# Fitting a nanobody to pyridoxamine 5'-phosphate oxidase

How does one binder satisfy both charged groups that prefer water and nonpolar groups that prefer burial? This site on pyridoxamine 5'-phosphate oxidase from Bdellovibrionota poses that problem, with a helix bearing aspartates and serines beside a partly hydrophobic strand.

Target: MTSVPFQNPYDFFSSCFDQAKAAGLPQHDSMVLITATKDARPSGRMVLLKGVVFNQDFRFFTNYESRKAGELIENPRAQLLFYWPHLGRQIRVEGAIEKLSAEDSGAYWNSRGRGSQIGAVASEQSHPLDSYEAMETRVAELTRSFEGQPIPRPERWGGFALKAEYFEFWEDRVNRLHERFTYQREAGKWKIGRLWP

Starting nanobody: QVQLVESGGGLVQAGGSLRLSCAASGFTFSDNPMYWYRQAPGKEREWVAAIYPSGSSTRYADSVKGRFTISRDNAKNTVYLQMNSLKPEDTAVYYCNVPKFFSFRLGGDYWGQGTQVTVSA

Structure prediction before any mutation:
């Protein structure tokens, strides 16, 4: 029986993520965010993972008025799914969801490039897009209006943190005998397991 | 203010050893993965090694596996790179790094100024 490669699932995830990045995999930071309403209607979509805080949470940012955000506020549980087929690897992370504080969302906002900030401000206005040229015009207007000044974070733009309670690491193996390592949060510790293929 | 200061570089003959250190300050060192990179003259900066917060989890580039060992001392806020069996192709400026992605509250990627390692034939 192959020994467990990592005792801490955040270390395991970080190592896997670094491998995907080093391999040059397109959109290595893309994940499926799976949400559900309180009456169990599931919903999934691609989002970008924006950060991991060791032993604490996984972070992403969105419009708080989006469908995914509404579902997370109503039913604050989610799964993150990573799939890197070039590495024969899949990772699932499940847990409770919380909004980031205004301070934490602001800190991330301030670390973004100004072009990304302008893009978020432009899309936050929720106007129908008449043309790509109209979008370029609006972006140019906002760029000029904020020249030399900080760009404030829109109140509707912010982060969520998934506090992980469960990890599953799937790794492809010869003869379809792939390995599945599980980590379950129990009483402040991780219970490590293995599942059949 | 985040600071990373590398030391321990120098001139060494092929087959020799060096131990690099990177002293870190201005952030919670023990909660962050730490990385070594290197850049040879005229080449792109390349990743060398990573050590994750638990201290027992490490990764290495294929070109250095079995020869280099990364370690950390959380009490001293220091990451080390023990380089054994050095080859002329290991000649480079070596940098330590803490990336924003795993160190969300740092506000950006941080790099040291580097330490030169030169391996003579």
């Amino acid at each position: 029986m192959t020994s467990v490669p990592f005792q801490n699932p955040y270390d395991f995830f970080s190592s896997c993520f670094d491998q995907a990045k080093a391999a040059g995999l397109p959109q290595h930071d893309s994940m499926v965010l799976i949400t559900a309403t309180k009456d169990a209607r599931p919903s999934g979509r691609m989002v970008l993972l924006k950060g991991v805080v060791f032993n604490q949470d996984f972070r992403f940012f969105t419009n708080y008025e989006s469908r995914k955000a509404g579902e997370l506020i109503e039913n604050p549980r989610a799964q993150l799914l990573f799939y890197w087929p070039h590495l024969g690897r899949q990772i699932r992370v499940e847990g409770a969801i919380e909004k980031l504080s205004a301070e934490d969302s602001g800190a991330y906002w301030n670390s973004r490039g100004r072009g990304s900030q302008i893009g978020a401000v432009a899309s936050e206005q929720s106007h129908p897009l008449d043309s790509y040229e109209a979008m370029e015009t609006r972006v140019a207007e906002l760029t000029r209006s904020f020249e030399g000044q900080p760009i404030p974070r829109p109140e509707r733009w912010g982060g969520f943190a998934l506090k992980a309670e469960y990890f599953e690491f799937w790794e492809d193996r010869v003869n379809r005998l792939h390995e599945r390592f599980t980590y379950q949060r129990e009483a402040g510790k991780w219970k490590i397991g293995r599942l059949w293929p | 203010q985040v600071q990373l200061v590398e030391s321990g570089g120098g001139l060494v003959q092929a087959g020799g050893s060096l131990r690099l250190s990177c002293a870190a300050s201005g952030f919670t060192f023990s909660d962050n993965p730490m990385y070594w990179y290197r850049q040879a003259p005229g080449k792109e900066r390349e990743w060398v090694a990573a050590i994750y917060p638990s201290g027992s989890s490490t990764r290495y580039a294929d070109s250095v596996k079995g020869r280099f060992t990364i370690s950390r001392d959380n009490a001293k806020n220091t990451v080390y790179l023990q380089m054994n069996s050095l080859k002329p192709e290991d000649t480079a400026v070596y940098y330590c790094n803490v990336p924003k992605f795993f160190s969300f509250r740092l506000g950006g990627d941080y790099w040291g100024q580097g330490t030169q390692v030169t391996v003579s034939a």

All structures and outcomes here are computed predictions, plausible but untested. Numbering is sequential along each chain and follows no antibody scheme. Mutations are always in the binder, and each round builds on the best design so far, called the reference.

## Round 1: Tyr52Phe + Phe101Ser

Binder Tyr52, in CDR2, lies along the target helix and hydrogen-bonds to its Asp18. Phe101, in CDR3, covers target Phe17 and Leu49 through Val52, pairing backbones with Val52. The mutations leave a much weaker predicted binder. No reliable pose emerges, perhaps because serine cannot cover that patch, though the lost hydroxyl may also matter.

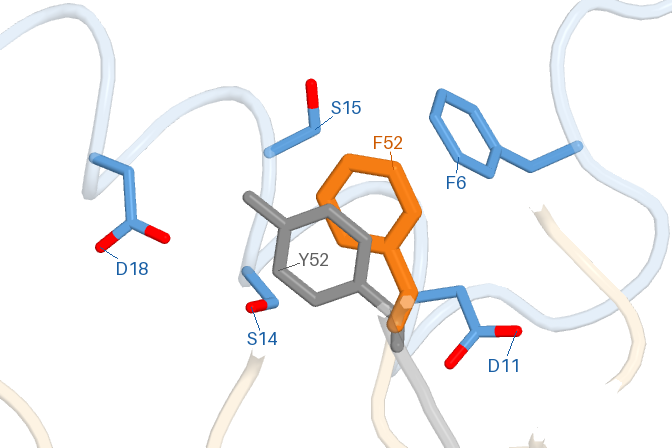
Tyr52Phe near target Asp11, Ser14 and Asp18, with the old side chain gray, the new one orange and target residues blue. Throughout, dashed lines are the polar contacts of just the one model drawn; the text goes by what most predictions agree on, which may be fewer bonds.

## Round 2: Arg105Asn + Gly107Asn

In CDR3, Arg105 forms a salt bridge with target Asp104 but sits near the like-charged target Arg59, while Gly107 grazes target Ser111. Against the reference, the pair lowers predicted affinity. Neither asparagine finds a lasting partner. The binder shifts and loses its backbone bond to target Val52, a plausible cause.

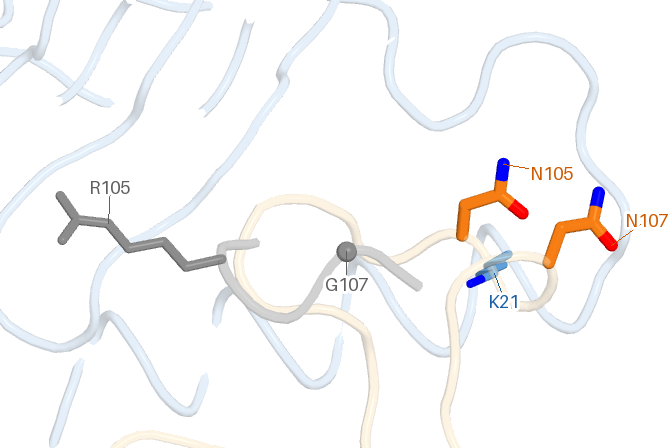
Arg105Asn + Gly107Asn with target Lys21, the old binder overlaid on the new pose.

## Round 3: Asp31Ser + Phe104Ile

Asp31, in CDR1, skims target Phe54, and Phe104, in CDR3, rests against target Arg59, Phe61 and Tyr108. The outcome is a loss of predicted binding. Both replacements keep those neighbors, although binder Phe101 leaves target Gly51. Branched isoleucine may fit less well than a flat ring.

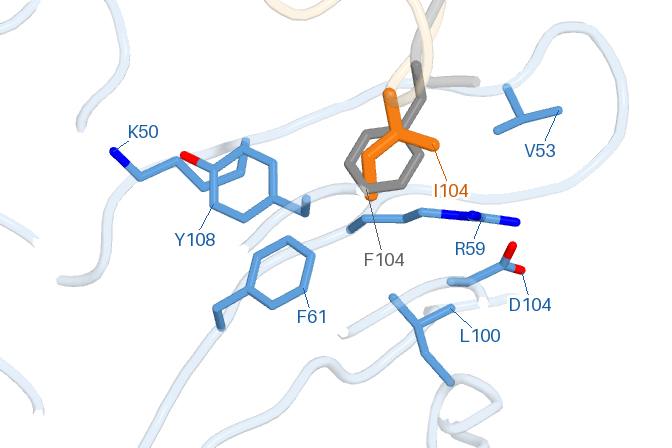
Phe104Ile among target Arg59, Phe61 and Tyr108.

## Round 4: Pro53Ser + Ser54Asp

In CDR2, Pro53 leans on target Phe54, and Ser54 hydrogen-bonds to target Asp11 through backbone and side chain. The variant is expected to bind far more weakly. It has no dependable pose, possibly because the loop loosens or the new aspartate repels target Asp11.

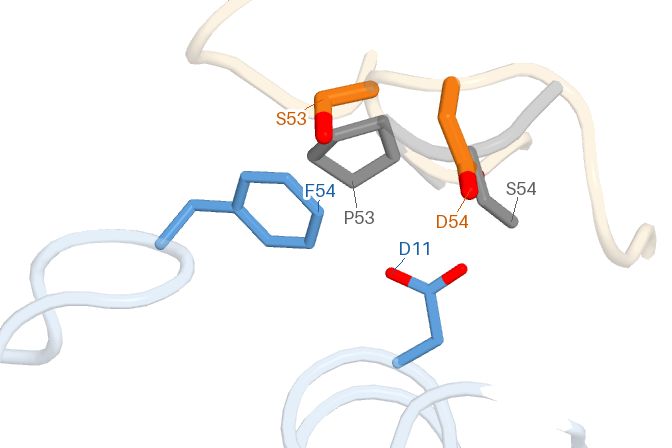
Pro53Ser + Ser54Asp overlaid on the earlier pose, beside target Asp11 and Phe54.

## Round 5: Pro53Arg + Ser54Val

The same partners of target Phe54 and Asp11 now become a long cation and a branched hydrocarbon. Computed affinity falls far below the reference. Placement is again uncertain. No acid is added this time, so losing proline's rigidity or serine's hydroxyl could explain both rounds.

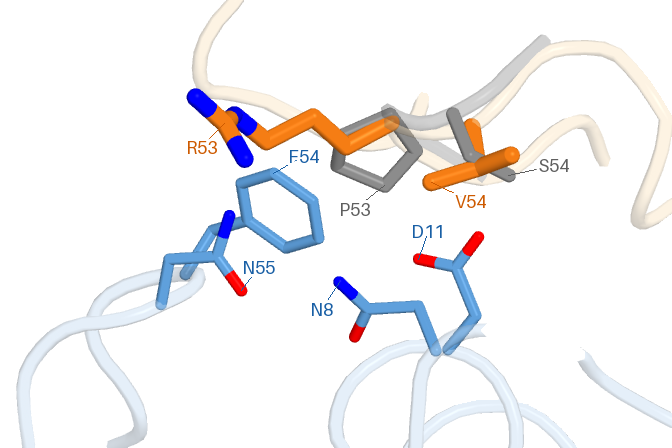
Pro53Arg + Ser54Val overlaid on the earlier pose, near target Asp11, Phe54 and Asn55.

## Round 6: Asp31Glu + Pro53Ala

Binder Asp31 and Pro53 both meet target Phe54, the former only faintly. The result is a loss of modelled binding. Both new residues touch that ring, and the Ala53 backbone bonds to target Asp11. These contacts do not explain the loss; a more flexible loop might.

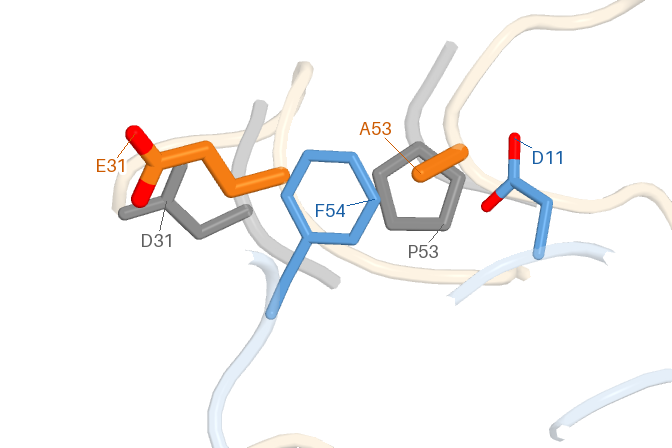
Asp31Glu + Pro53Ala beside target Asp11 and Phe54.

## Round 7: Tyr52Ser + Arg105Lys

Binder Tyr52 spans target Asp11, Ser14, Ser15 and Asp18, while Arg105 pairs with target Asp104. The changes leave a much weaker predicted binder, without a trustworthy pose. Lysine preserves the charge, so suspicion falls on serine's short reach, though neither mutation is tested alone.

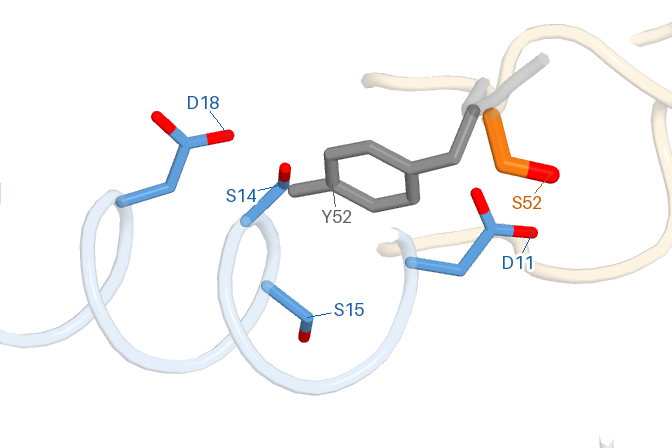
Tyr52Ser overlaid on the earlier pose, facing target Asp11, Ser14, Ser15 and Asp18.

## Round 8: Phe101Leu + Phe102Tyr

Binder Phe101 and Phe102 both contact target Phe17 and Val52, and Phe102 also meets target Ser14. Relative to the reference, the pair raises predicted affinity and is carried forward.

Leu101 preserves the old contacts, including the backbone bond. Tyr102 leaves target Phe17 but hydrogen-bonds to Ser14, and binder Lys100 gains a bond to the backbone of target Ser111. A ring with a polar tip plausibly suits this border between nonpolar and polar surface.

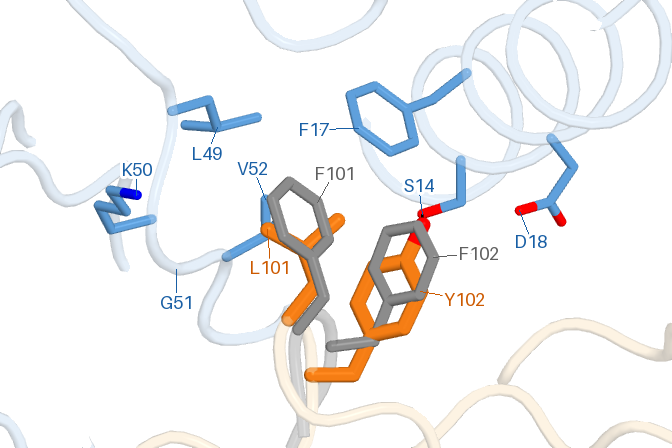
Phe101Leu + Phe102Tyr against target Ser14, Phe17, Leu49 and Val52.

## Round 9: Tyr52Asn + Lys100Ala

Binder Tyr52 still lines the helix, bonding to target Asp18. Lys100, in CDR3, touches target Tyr108 and bonds to Ser111. The outcome is a gain in predicted binding, and this variant becomes the reference.

Asn52 hydrogen-bonds to target Asp11 and touches Phe54, while Ala100 holds no lasting contact. Binder Ser54 loses its bonds to Asp11, but binder Arg59 gains a salt bridge with target Asp18, and binder Pro33 meets target Phe54. The benefit may come from this wider rearrangement.

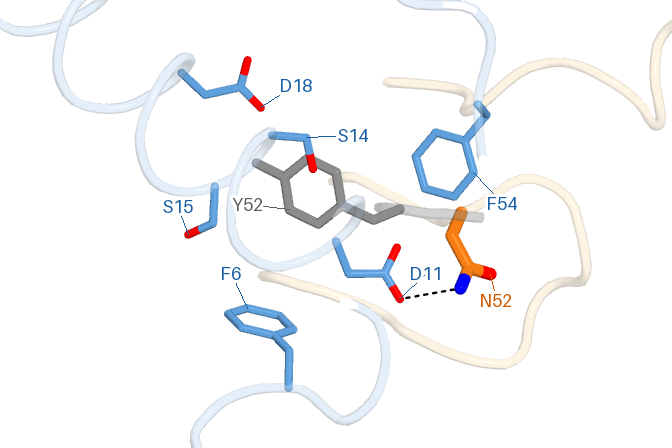
Tyr52Asn among target Asp11, Asp18 and Phe54.

## Round 10: Pro33Ile + Gly107Tyr

Pro33, in CDR1, rests on target Phe54, and Gly107 just reaches target Ser111. The mutations make a far weaker binder in the model. The pose shifts: Tyr107 meets target Ala107, while Ile33 only skims target Phe54 and binder Tyr102 leaves it. Added bulk may unseat the loops.

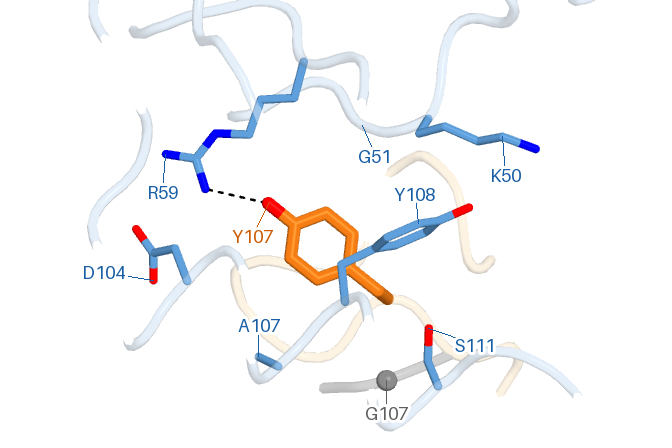
Gly107Tyr near target Ala107, Tyr108 and Ser111.

## Round 11: Asp31Pro + Tyr35Thr

In CDR1, Asp31 brushes target Phe54, while Tyr35 lies against target Asp18 and hydrogen-bonds to it. Predicted affinity drops below the reference. Neither replacement engages the target steadily, and binder Pro33 loses target Phe54. Threonine has a hydroxyl but is probably too short to deliver it.

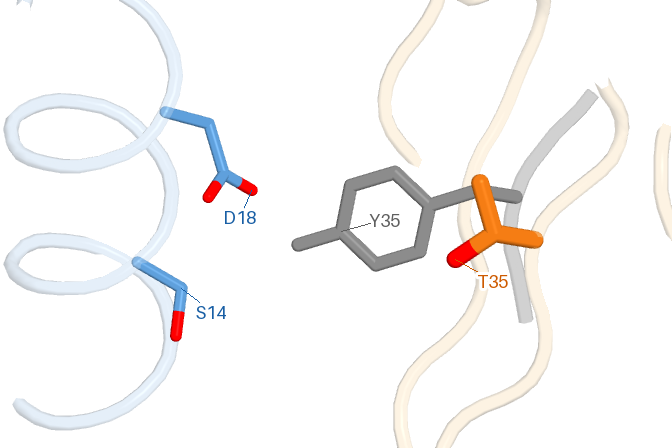
Tyr35Thr opposite target Ser14 and Asp18.

## Round 12: Leu101Phe + Tyr102Phe

Binder Leu101 covers the patch around target Phe17, and Tyr102 now lies on target Val52 and Phe54. Restoring both phenylalanines brings a large loss of computed binding. They resume their original contacts, while target Phe54 loses binder residues 33 and 102. This supports round 8 without separating the mutations.

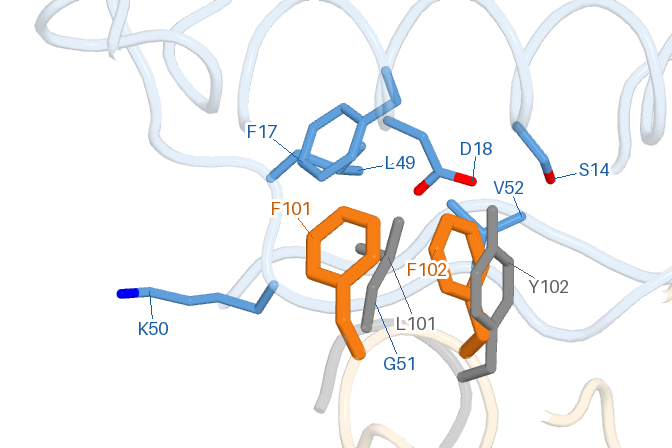
Leu101Phe + Tyr102Phe against target Ser14, Phe17 and Val52.

## Round 13: Tyr35Lys + Gly107Ile

Binder Tyr35 bonds to target Asp18, and Gly107 sits lightly against target Ser111. The pair leaves a much weaker predicted binder, with no convincing pose. Lysine's charge complements aspartate but may not make up for a lost ring or crowding at binder position 107.

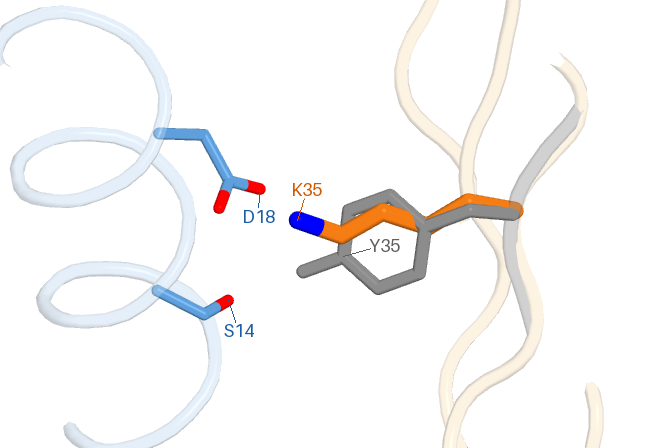
Tyr35Lys overlaid on the earlier pose, near target Ser14 and Asp18.

## Round 14: Tyr102Trp + Phe104Gln

Binder Tyr102 contacts target Val52 and Phe54, and Phe104 contacts target Arg59, Phe61 and Tyr108. Against the reference, the mutations sharply lower modelled affinity. Trp102 keeps its neighbors and adds target Ser14, Gln104 moves to target Val53, and binder Pro33 loses target Phe54. Tryptophan's bulk or the missing ring at 104 could be responsible.

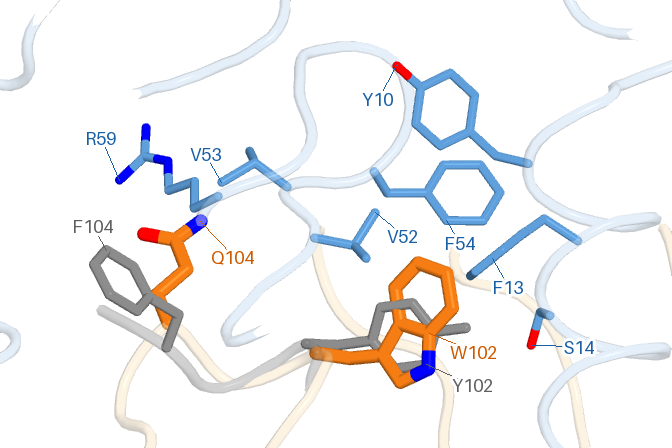
Tyr102Trp + Phe104Gln near target Ser14, Val52, Val53 and Phe54.

## Round 15: Phe104Tyr + Arg105Pro

Binder Phe104 lies against target Arg59, Phe61 and Tyr108. Binder Arg105 remains near that arginine, now without its original salt bridge. The outcome is a predicted gain in binding, and both mutations join the reference.

Tyr104 moves to target Val53, Pro105 grazes target Ala107, and binder Tyr102 gains a hydrogen bond to target Asp18. Relief of charge repulsion and a stiffer loop may both help. Gln104 also reaches Val53 in round 14, so that contact alone seems insufficient.

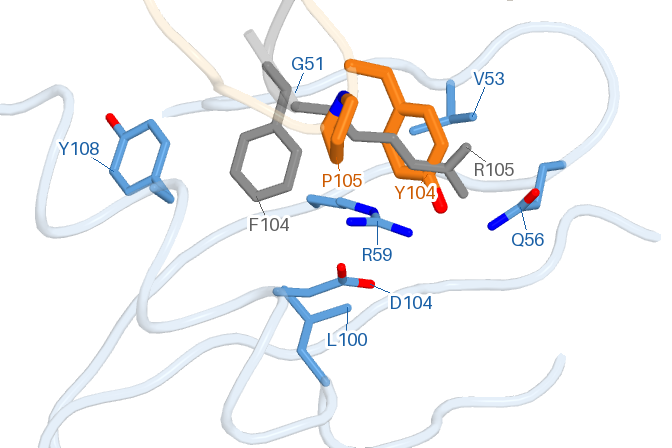
Phe104Tyr + Arg105Pro near target Val53, Arg59, Asp104 and Tyr108.

## Round 16: Leu101Phe + Tyr102Lys

Binder Leu101 covers target Phe17 and Leu49 through Val52, while Tyr102 links target Ser14 and Asp18 with Val52 and Phe54. The variant is predicted to be a far weaker binder. It cannot be placed reliably; flexible lysine may be a poor substitute for a ring spanning helix and strand.

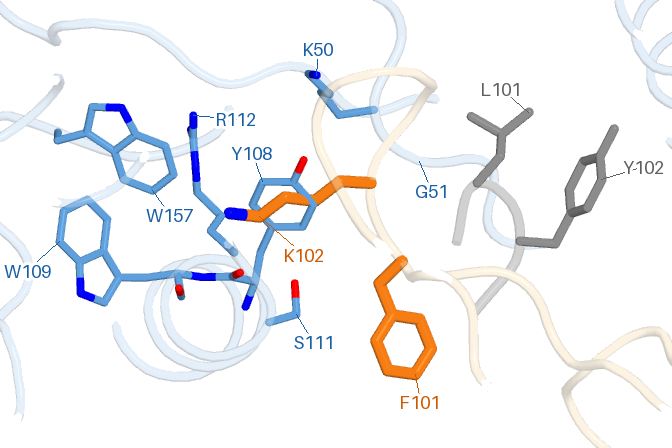
Leu101Phe + Tyr102Lys overlaid on the earlier pose, with target Lys50, Gly51 and Tyr108.

## Round 17: Tyr35Arg + Ala100Glu

Binder Tyr35 hydrogen-bonds to target Asp18, and Ala100 scarcely reaches target Lys50. The pair lowers expected affinity far below the reference. No credible pose appears, although both new charges look complementary. Tyrosine's shape may matter more here than charge pairing.

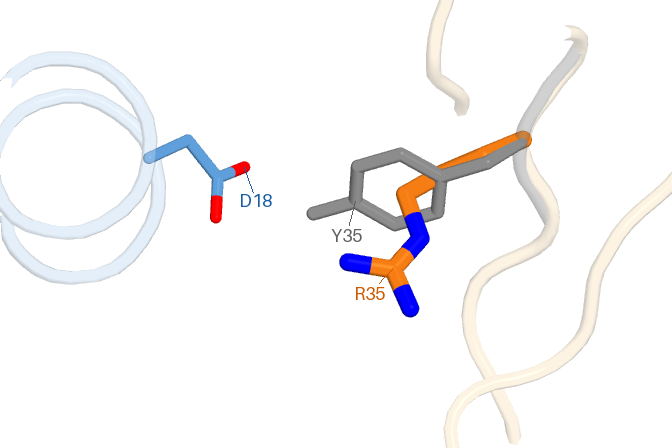
Tyr35Arg overlaid on the earlier pose, beside target Asp18.

## What this target wants

The best design comes from round 15 and is predicted to bind far better than the start. It carries Tyr52Asn + Lys100Ala + Phe101Leu + Phe102Tyr + Phe104Tyr + Arg105Pro.

Final nanobody: QVQLVESGGGLVQAGGSLRLSCAASGFTFSDNPMYWYRQAPGKEREWVAAINPSGSSTRYADSVKGRFTISRDNAKNTVYLQMNSLKPEDTAVYYCNVPALYSYPLGGDYWGQGTQVTVSA

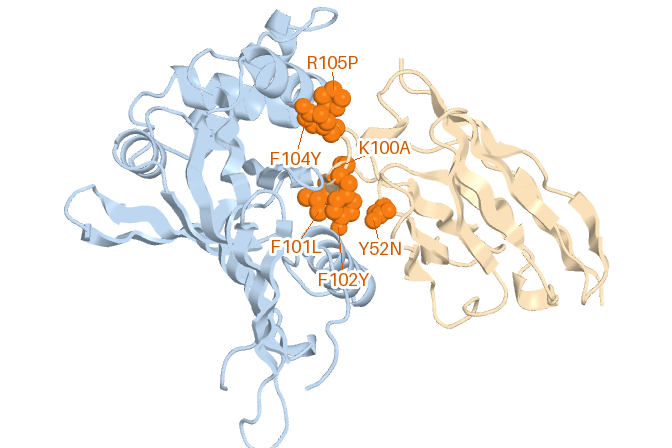
The final complex, target pale blue and binder pale orange, with side chains that differ from the start as orange spheres.

Because mutations come in pairs, preferences at single positions are inferences. Along the target strand, the predictions favor a hydrophobic leucine at binder position 101, its backbone bonded to target Val52. They also favor tyrosine at 102, whose ring covers nonpolar surface while its hydroxyl can reach target Asp18, and an aromatic residue at 104 beside an uncharged Pro105.

On the helix, they favor well-placed hydrogen-bond donors: binder Asn52 for target Asp11, and binder Tyr35 and Arg59 for target Asp18. Binder Pro33 and Pro53 offer rigid, nonpolar surfaces to target Phe54, and binder Gly107 bonds through its backbone to target Ser111.

The predictions argue against replacing Pro33, Pro53 or Ser54 in the binder, enlarging Gly107, or trading the interface tyrosines for charged residues merely because an opposite charge lies nearby.